Student: The target is RNA 3'-terminal-phosphate cyclase (ATP) from Pseudomonas, possibly just one domain: MGQDLILIDGTEGGGQVLRTALSLSMITGQAFRMTGIRGKRSRPGLLRQHLTAVRAAAEICGAKVLGAELNSTAIGFRPGAVKAGEYSFAIGTAGSTILVRRFRPIA
The starting design is a 94-residue minibinder: MSEKDIKEFLVSFVVKLESEFELDDEEEFTEEDAKKVIKIMIEFLKNAKKKYDVTNEELEDLMDNMITLEAILPNVSDEKLSVIISELEKFINQ

Predicted structure:
Amino acid sequence: MGQDLILIDGTEGGGQVLRTALSLSMITGQAFRMTGIRGKRSRPGLLRQHLTAVRAAAEICGAKVLGAELNSTAIGFRPGAVKAGEYSFAIGTAGSTILVRRFRPIA
Amino acid sequence: MSEKDIKEFLVSFVVKLESEFELDDEEEFTEEDAKKVIKIMIEFLKNAKKKYDVTNEELEDLMDNMITLEAILPNVSDEKLSVIISELEKFINQ
């Protein structure tokens, strides 16, 4: 459990720290827990765009997610098996719908 | 490409994007950002072709994963994502 979970303090960062953690987790299979998400921002925690990114990443790689709610300051993210297929998710804050794309299993 | 090679390629790509873009919470993804992303993605694909003995299928798989990883960037409009996809498909198919 401890070797399988990286702890990340998000207090000093913004949404970029979360996005980077999600992307690297999807690629490597490494689970993480992040706390203090956007802790120094005027509106701390997950905004809608961050929640969308967490949910998109989770859908793509079959992740188990804890704490993925609007305004949450902590989440857990544990990738599962990448599912080949078509994915539809909104990117950005305006509720845009992206064209469905595939994500291929790395192994 | 091996599993290790693919993972290293994709990690390097994510790191490159994060170093080239500081698109935090409310920043807009511009047409200039899209052009820059396209350039970076094509450079990564060219380097993979030069460094590895990749098939066209492997190249398409790398492209698909790069596009999906880029699409997590905040504030990318459907129009800009479509342009990125179109330009990469042109590169792959030449």
What is the site like?

Tutor: Binder helices 1 and 3 cover a hydrophobic patch formed by target Leu24, Ile27, Phe103 and Ile106. An acidic binder loop reaches target Arg38 and Arg41. All structures and binding effects here come from computation, not measurement. Each design is built on the best so far, called the parent.

Student: Is L10V an improvement or a regression?

Tutor: A large predicted regression. Leu10 in binder helix 1 rests against target Ile27 and Ile106, and with valine no reliable binding mode emerges. The shorter, beta-branched side chain may lose reach and suit the helix less well.

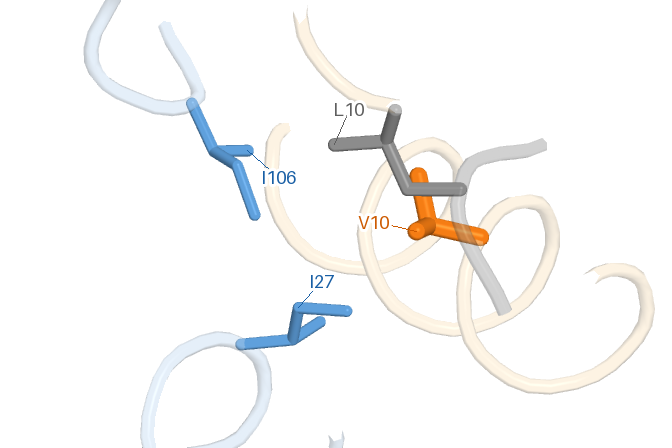
L10V beside target Ile27 and Ile106, with the old side chain gray, the new one orange and target residues blue. The close-ups each come from a single predicted structure, whose polar contacts are dashed; only those that persist from model to model count as bonds in the text.

Student: How would you categorise V11A, D25E, V76L and D78E together?

Tutor: As affinity-neutral in the model, so the parent stays. In the binder loop, Glu25 keeps the aspartate's hydrogen bonds and salt bridge to target Arg38, and adds a bridge to Arg41. Binder Ala11 only grazes target Leu24 and Ile27, binder Glu78 keeps target Thr97 but loses Ser96, and position 76 stays marginal. Gains and losses may cancel.

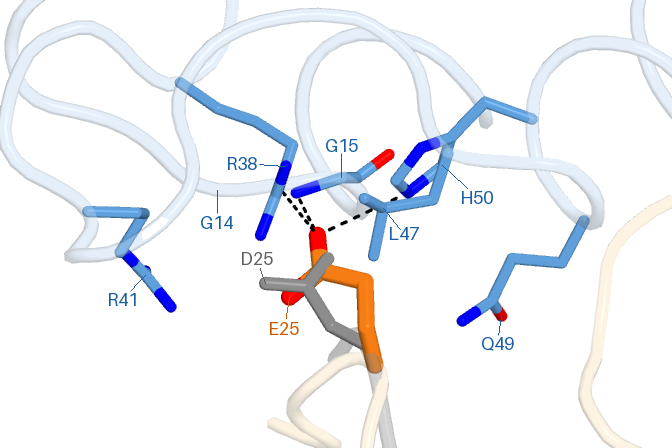
D25E among target Arg38, Arg41, Gln49 and His50.

Student: Would I72V make the binder better?

Tutor: Probably not; predicted binding looks unchanged. This helix 3 residue trades packing against target Arg19 and Met26 for a backbone hydrogen bond to Arg19. New contacts elsewhere, including a salt bridge from binder Glu70 to target Arg101, may compensate.

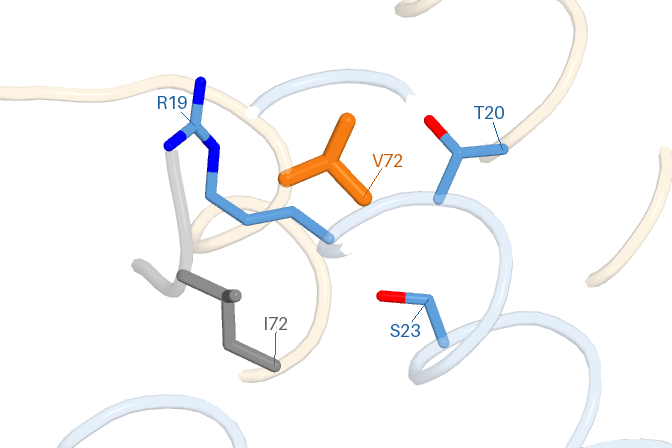
I72V near target Arg19, Thr20 and Ser23, with the old binder laid onto the new pose.

Student: Characterise the effect of F21H, L23E, N65Q and D78F.

Tutor: Strongly unfavourable in the prediction, with no convincing complex. In the parent, binder Phe21 hydrogen-bonds through its backbone to target Gln16, binder Asn65 bonds to the backbone of target Arg104, and binder Asp78 meets target Ser96 and Thr97. Any of these could be disturbed, so no single substitution takes the blame.

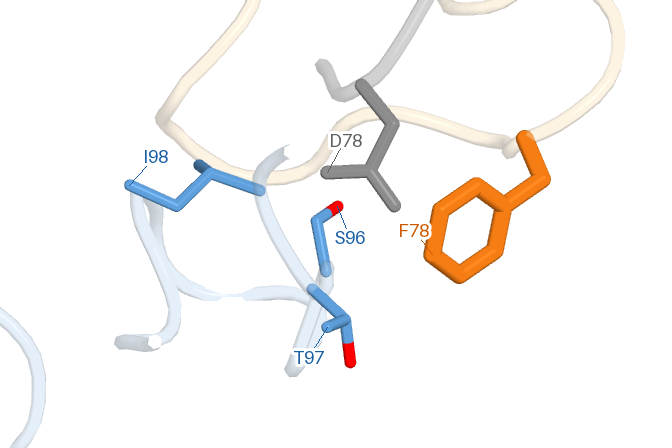
D78F overlaid on the parent's pose, near target Ser96, Thr97 and Ile98.

Student: Say we introduce E3K, E18H, T68E and L73F. Gain, loss or no real change?

Tutor: A large computed loss. The parent's Glu18 contacts target Gln16 and Thr20, while its Thr68 lies against target Phe103. A charge beside that ring could be costly, but the design has no dependable pose in which to check.

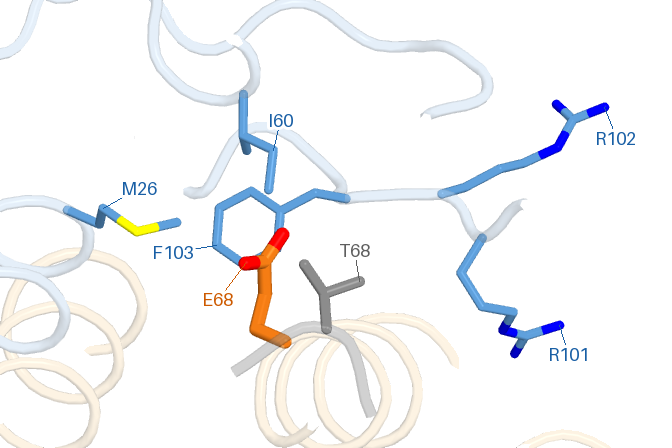
T68E overlaid on the parent's pose, near target Ile60, Arg102 and Phe103.

Student: Does V76P improve on the parent or fall behind?

Tutor: Neither; it is predicted to perform on par. Val76, in a binder loop, only brushes target Ile91 and Gly92, so proline has little to lose by making no lasting contact. The salt bridge from binder Asp64 to target Arg104 also goes, without evident cost.

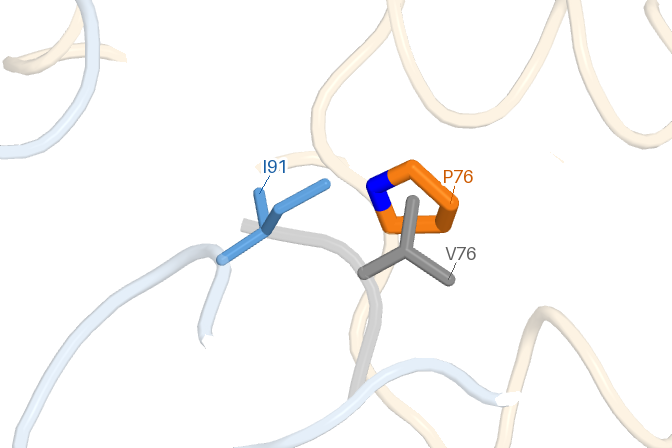
V76P near target Ile91.

Student: Are D24Q and L69N together affinity-enhancing, reducing or neutral?

Tutor: Sharply affinity-reducing in the model, which cannot place the binder with confidence. The parent's Asp24 pairs with target Arg41, and its Leu69 nestles against target Ser23, Ile27 and Phe103. Losing the charge could hurt, as could putting an amide on that greasy patch.

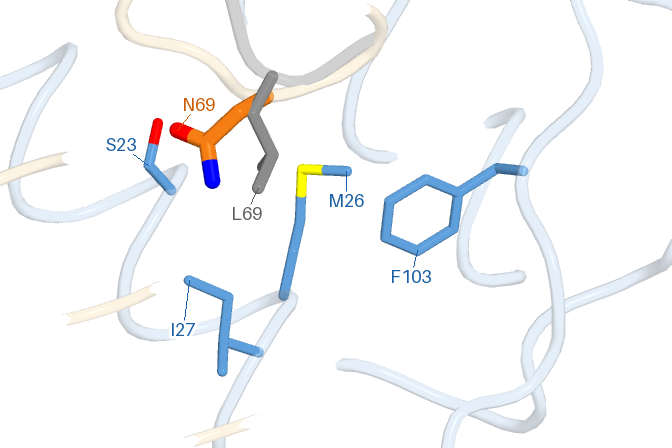
L69N overlaid on the parent's pose, near target Ser23, Ile27 and Phe103.

Student: Would I6V with N65E help?

Tutor: Probably not; predicted binding is far worse, and the docking is uncertain. Valine shortens a helix 1 side chain that touches target Ile106. Glutamate replaces the binder amide that bonds to the backbone of target Arg104, and its carboxylate cannot donate a hydrogen bond. Either might matter.

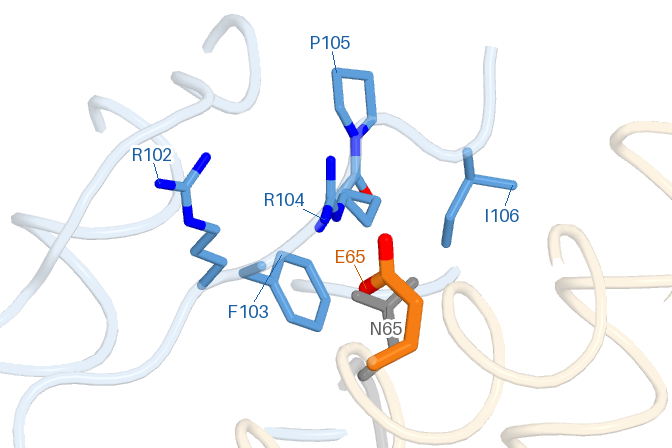
N65E overlaid on the parent's pose, near target Phe103 and Arg104.

Student: What effect do D25E, E26R, D61V and L81A have?

Tutor: An unfavourable one: modelled binding suffers. Binder Val61 still touches target Arg104 but cannot form the aspartate's salt bridge. Binder Glu25 keeps target Arg38, yet this time loses the hydrogen bonds to Gly15 and His50. Binder Arg26 and Ala81 offer little contact. A thinner polar network is a plausible cause.

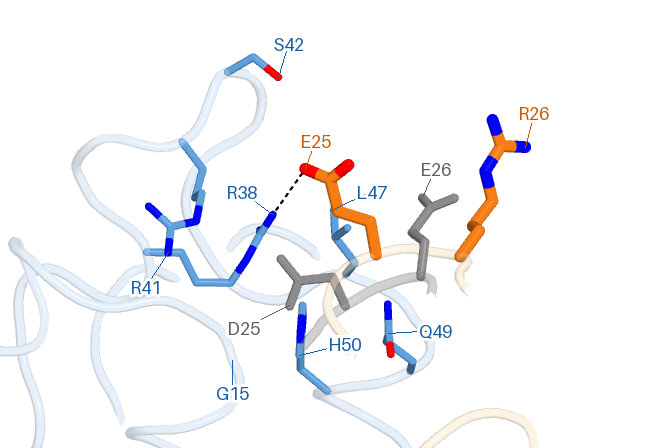
D25E and E26R near target Arg38, Gln49 and His50.

Student: Suppose we make K7E and D78P. Gain, loss or neither?

Tutor: A predicted gain, and this becomes the parent. Binder residue 7 moves from target Ile27 and Ile106 to Thr28, and binder residue 78 from target Ser96 and Thr97 to Ala94. The whole binder shifts, with helix 1 losing some hydrophobic contacts and helix 3 gaining contacts to target Val100 and Arg102. Proline may suit the start of helix 4, but neither substitution is tested alone.

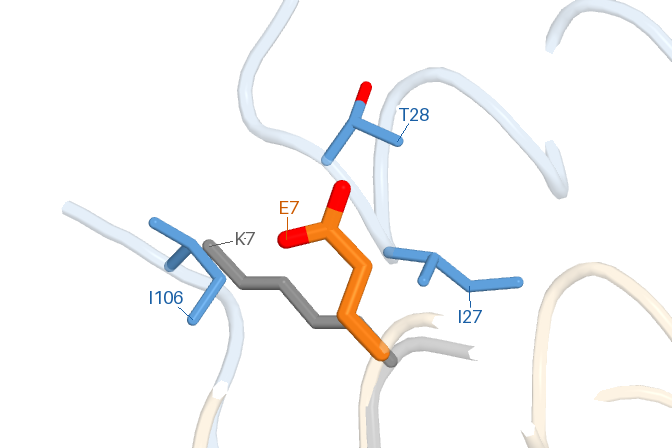
K7E near target Ile27, Thr28 and Ile106.

Student: Is the design with I6M, V14R, D64S and S77E a step forward or back?

Tutor: A long step back in the prediction, leaving no trustworthy pose. Val14 in binder helix 1 fits against target Ser23 and Leu24, where a long, charged arginine may find no room. The other substitutions could contribute too.

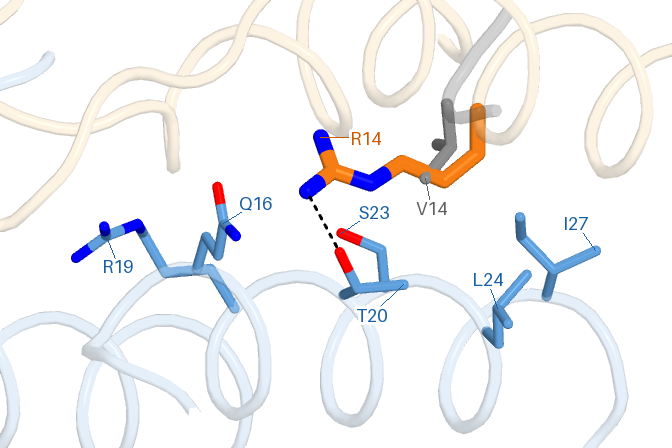
V14R near target Thr20, Ser23 and Leu24.

Student: Categorise N65E with N75Q.

Tutor: Strongly affinity-reducing, as computed, with no settled complex. Binder Asn75 has no lasting contact, whereas binder Asn65 hydrogen-bonds to the backbone of target Arg102 and Phe103. Both designs containing N65E fare badly, suggesting that this stretch of backbone disfavours a carboxylate there.

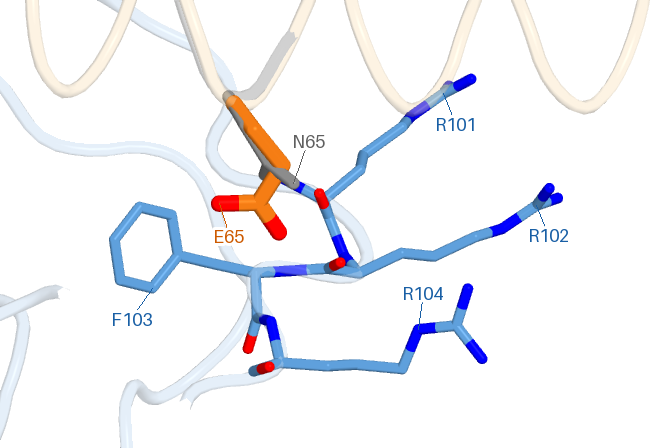
N65E overlaid on the parent's pose, near target Arg102 and Phe103.

Student: Would E8D, D64N, T68I and P74K make a better binder?

Tutor: Probably, yes; predicted binding improves, and all four carry forward. As the pose shifts, binder residue 68 exchanges target Val100 for the rings of Phe89 and Phe103, which plausibly suit isoleucine better than threonine. Binder Asn64 hydrogen-bonds to target Arg101, while binder positions 8 and 74 make little or no contact. The credit belongs to the set.

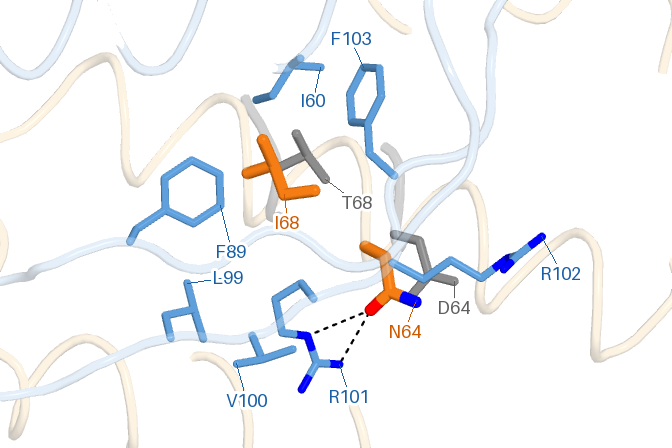
T68I and D64N near target Phe89, Arg101 and Phe103.

Student: How does K74F affect binding?

Tutor: Favourably in the model, making this the new parent. Like lysine, phenylalanine in this binder loop only skims target Arg19, so its own contacts don't explain the result. The benefit may be indirect: the binder resettles, its Ile72 reaches target Ala56, and its residues 72 and 73 gain backbone hydrogen bonds to target Arg19 and Gln16, respectively.

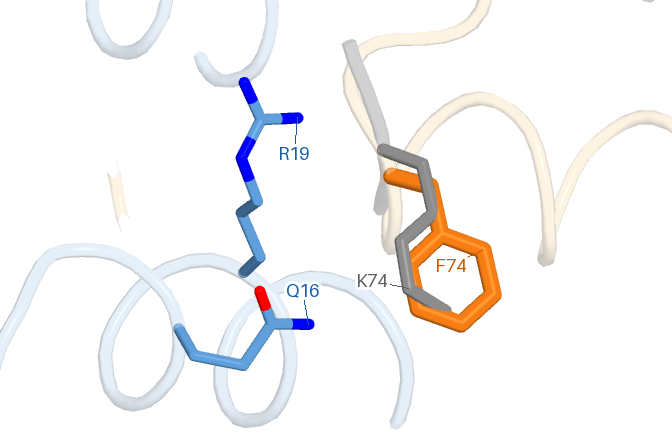
K74F near target Gln16 and Arg19.

Student: Say we put in N64L and L69I. Does binding gain, lose or hold?

Tutor: It is expected to lose. In binder helix 3, Leu64 gives up the asparagine's hydrogen bond to the backbone of target Leu99. Binder Ile69 keeps target Ile27 but loses Ser23 and Phe103 as the pose moves. Shape may therefore matter at position 69, beyond hydrophobicity.

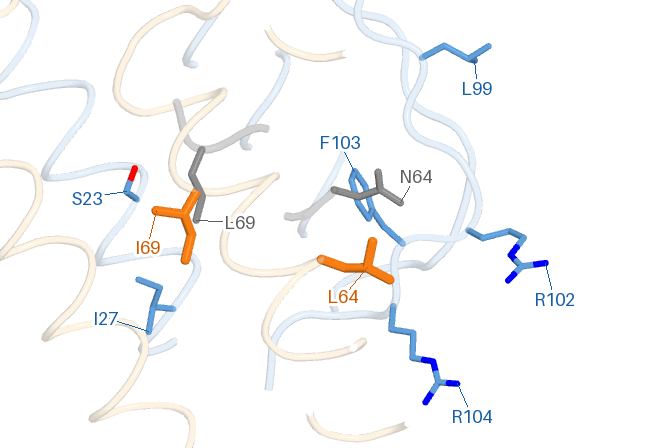
N64L and L69I near target Ile27, Leu99 and Phe103.

Student: Are V11A, V14I, I72V and P78I an improvement or a regression?

Tutor: A large predicted regression. Binder Ile72 sits against target Leu22, Ala56 and Ala57, and valine loses those contacts in an altered pose. Binder Ala11 scarcely reaches target Ile27, while position 14 keeps its partners and binder Ile78 finds target Thr97. I72V alone is neutral in the starting design, so any cost probably depends on the newer pose or the accompanying substitutions.

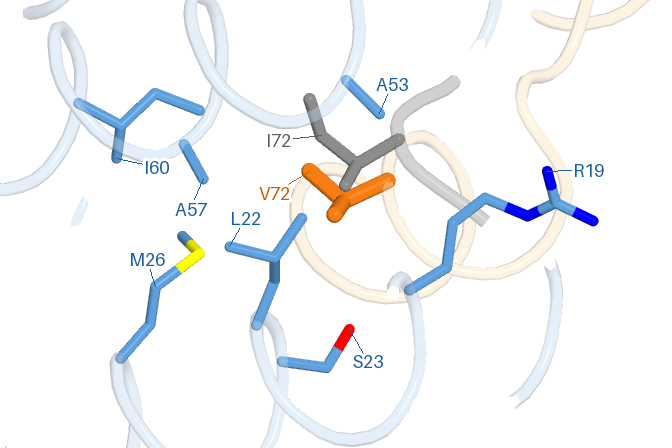
I72V near target Arg19, Leu22 and Ala57.

Student: Which category fits N75Q with V76P?

Tutor: Affinity-neutral by prediction, so neither is kept. Binder Gln75 turns glancing loop contacts into packing against target Arg19 and Ile91 and a hydrogen bond to the backbone of Gln49. Binder Pro76 stays clear of the target. However, the binder moves and its residues 72 and 73 lose their backbone hydrogen bonds, perhaps offsetting the gains.

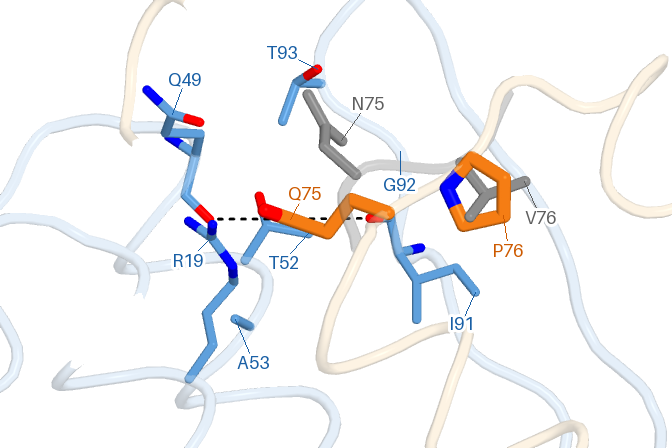
N75Q and V76P near target Arg19, Gln49 and Ile91.

Student: Would E3R, D25S, N64A and A71S improve the binder?

Tutor: Probably not; it looks worse in the model. Binder Ser25 loses the aspartate's whole network with target Gly15, Arg38, Gln49 and His50, and binder Ala64 loses the bond to target Leu99. Binder residue 3 swaps a salt bridge with target Arg104 for bonds to the backbone of Ile106 and Ala107, apparently too little to compensate.

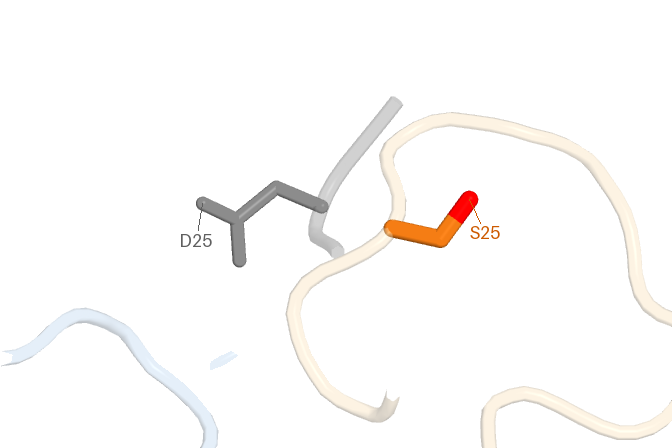
D25S, with the old binder laid onto the new pose and no target residue close enough to draw.

Student: Characterise the effect of E60R.

Tutor: Neutral: computed binding is essentially unaltered, and the parent stays. Neither side chain at this helix 3 position keeps contact with the target, which probably explains why reversing the charge is tolerated.

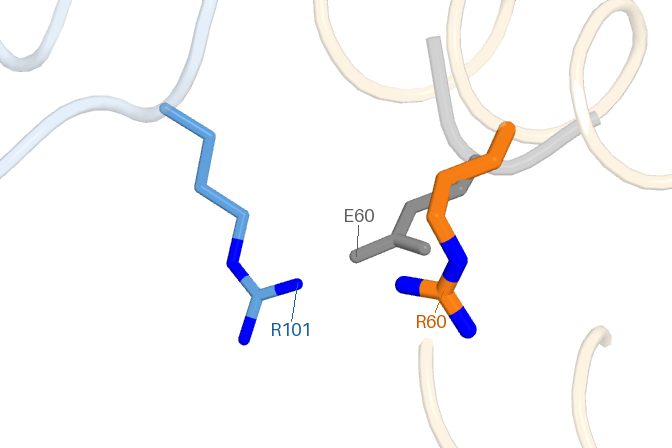
E60R near target Arg101.

Student: Which design is best overall?

Tutor: The one carrying K7E, E8D, D64N, T68I, P74F and D78P, predicted to bind far better than the start and with a confidently modelled interface: MSEKDIEDFLVSFVVKLESEFELDDEEEFTEEDAKKVIKIMIEFLKNAKKKYDVTNEELEDLMNNMIILEAILFNVSPEKLSVIISELEKFINQ

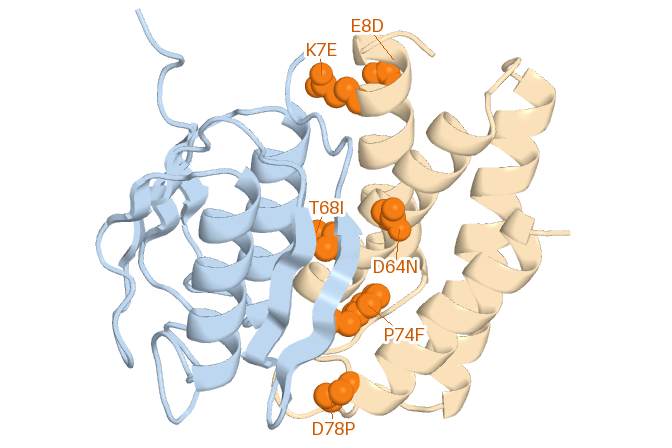
The final complex, with the target pale blue, the binder pale orange and side chains that differ from the start as orange spheres.

Student: What does this target want from a binder?

Tutor: The predictions favour a closely fitted hydrophobic centre. Binder Leu10, Val11, Val14 and Leu69 cover the patch around target Leu24, Ile27 and Phe103. Binder Ile68 reaches target Ile60, Phe89, Ile98 and Val100, and binder Ile72 meets target Leu22, Ala56 and Ala57. Phenylalanine is preferred over lysine at binder position 74, perhaps indirectly.

Around that centre, they favour acids at binder positions 24 and 25, facing target Arg41 and Arg38, and asparagines at binder positions 64 and 65 to hydrogen-bond with the target backbone. They argue against shortening binder Leu10 to valine. Less certainly, since those substitutions come in groups, they discourage charges at binder positions 14, 65 and 68, a polar residue at 69, and removing the loop acids.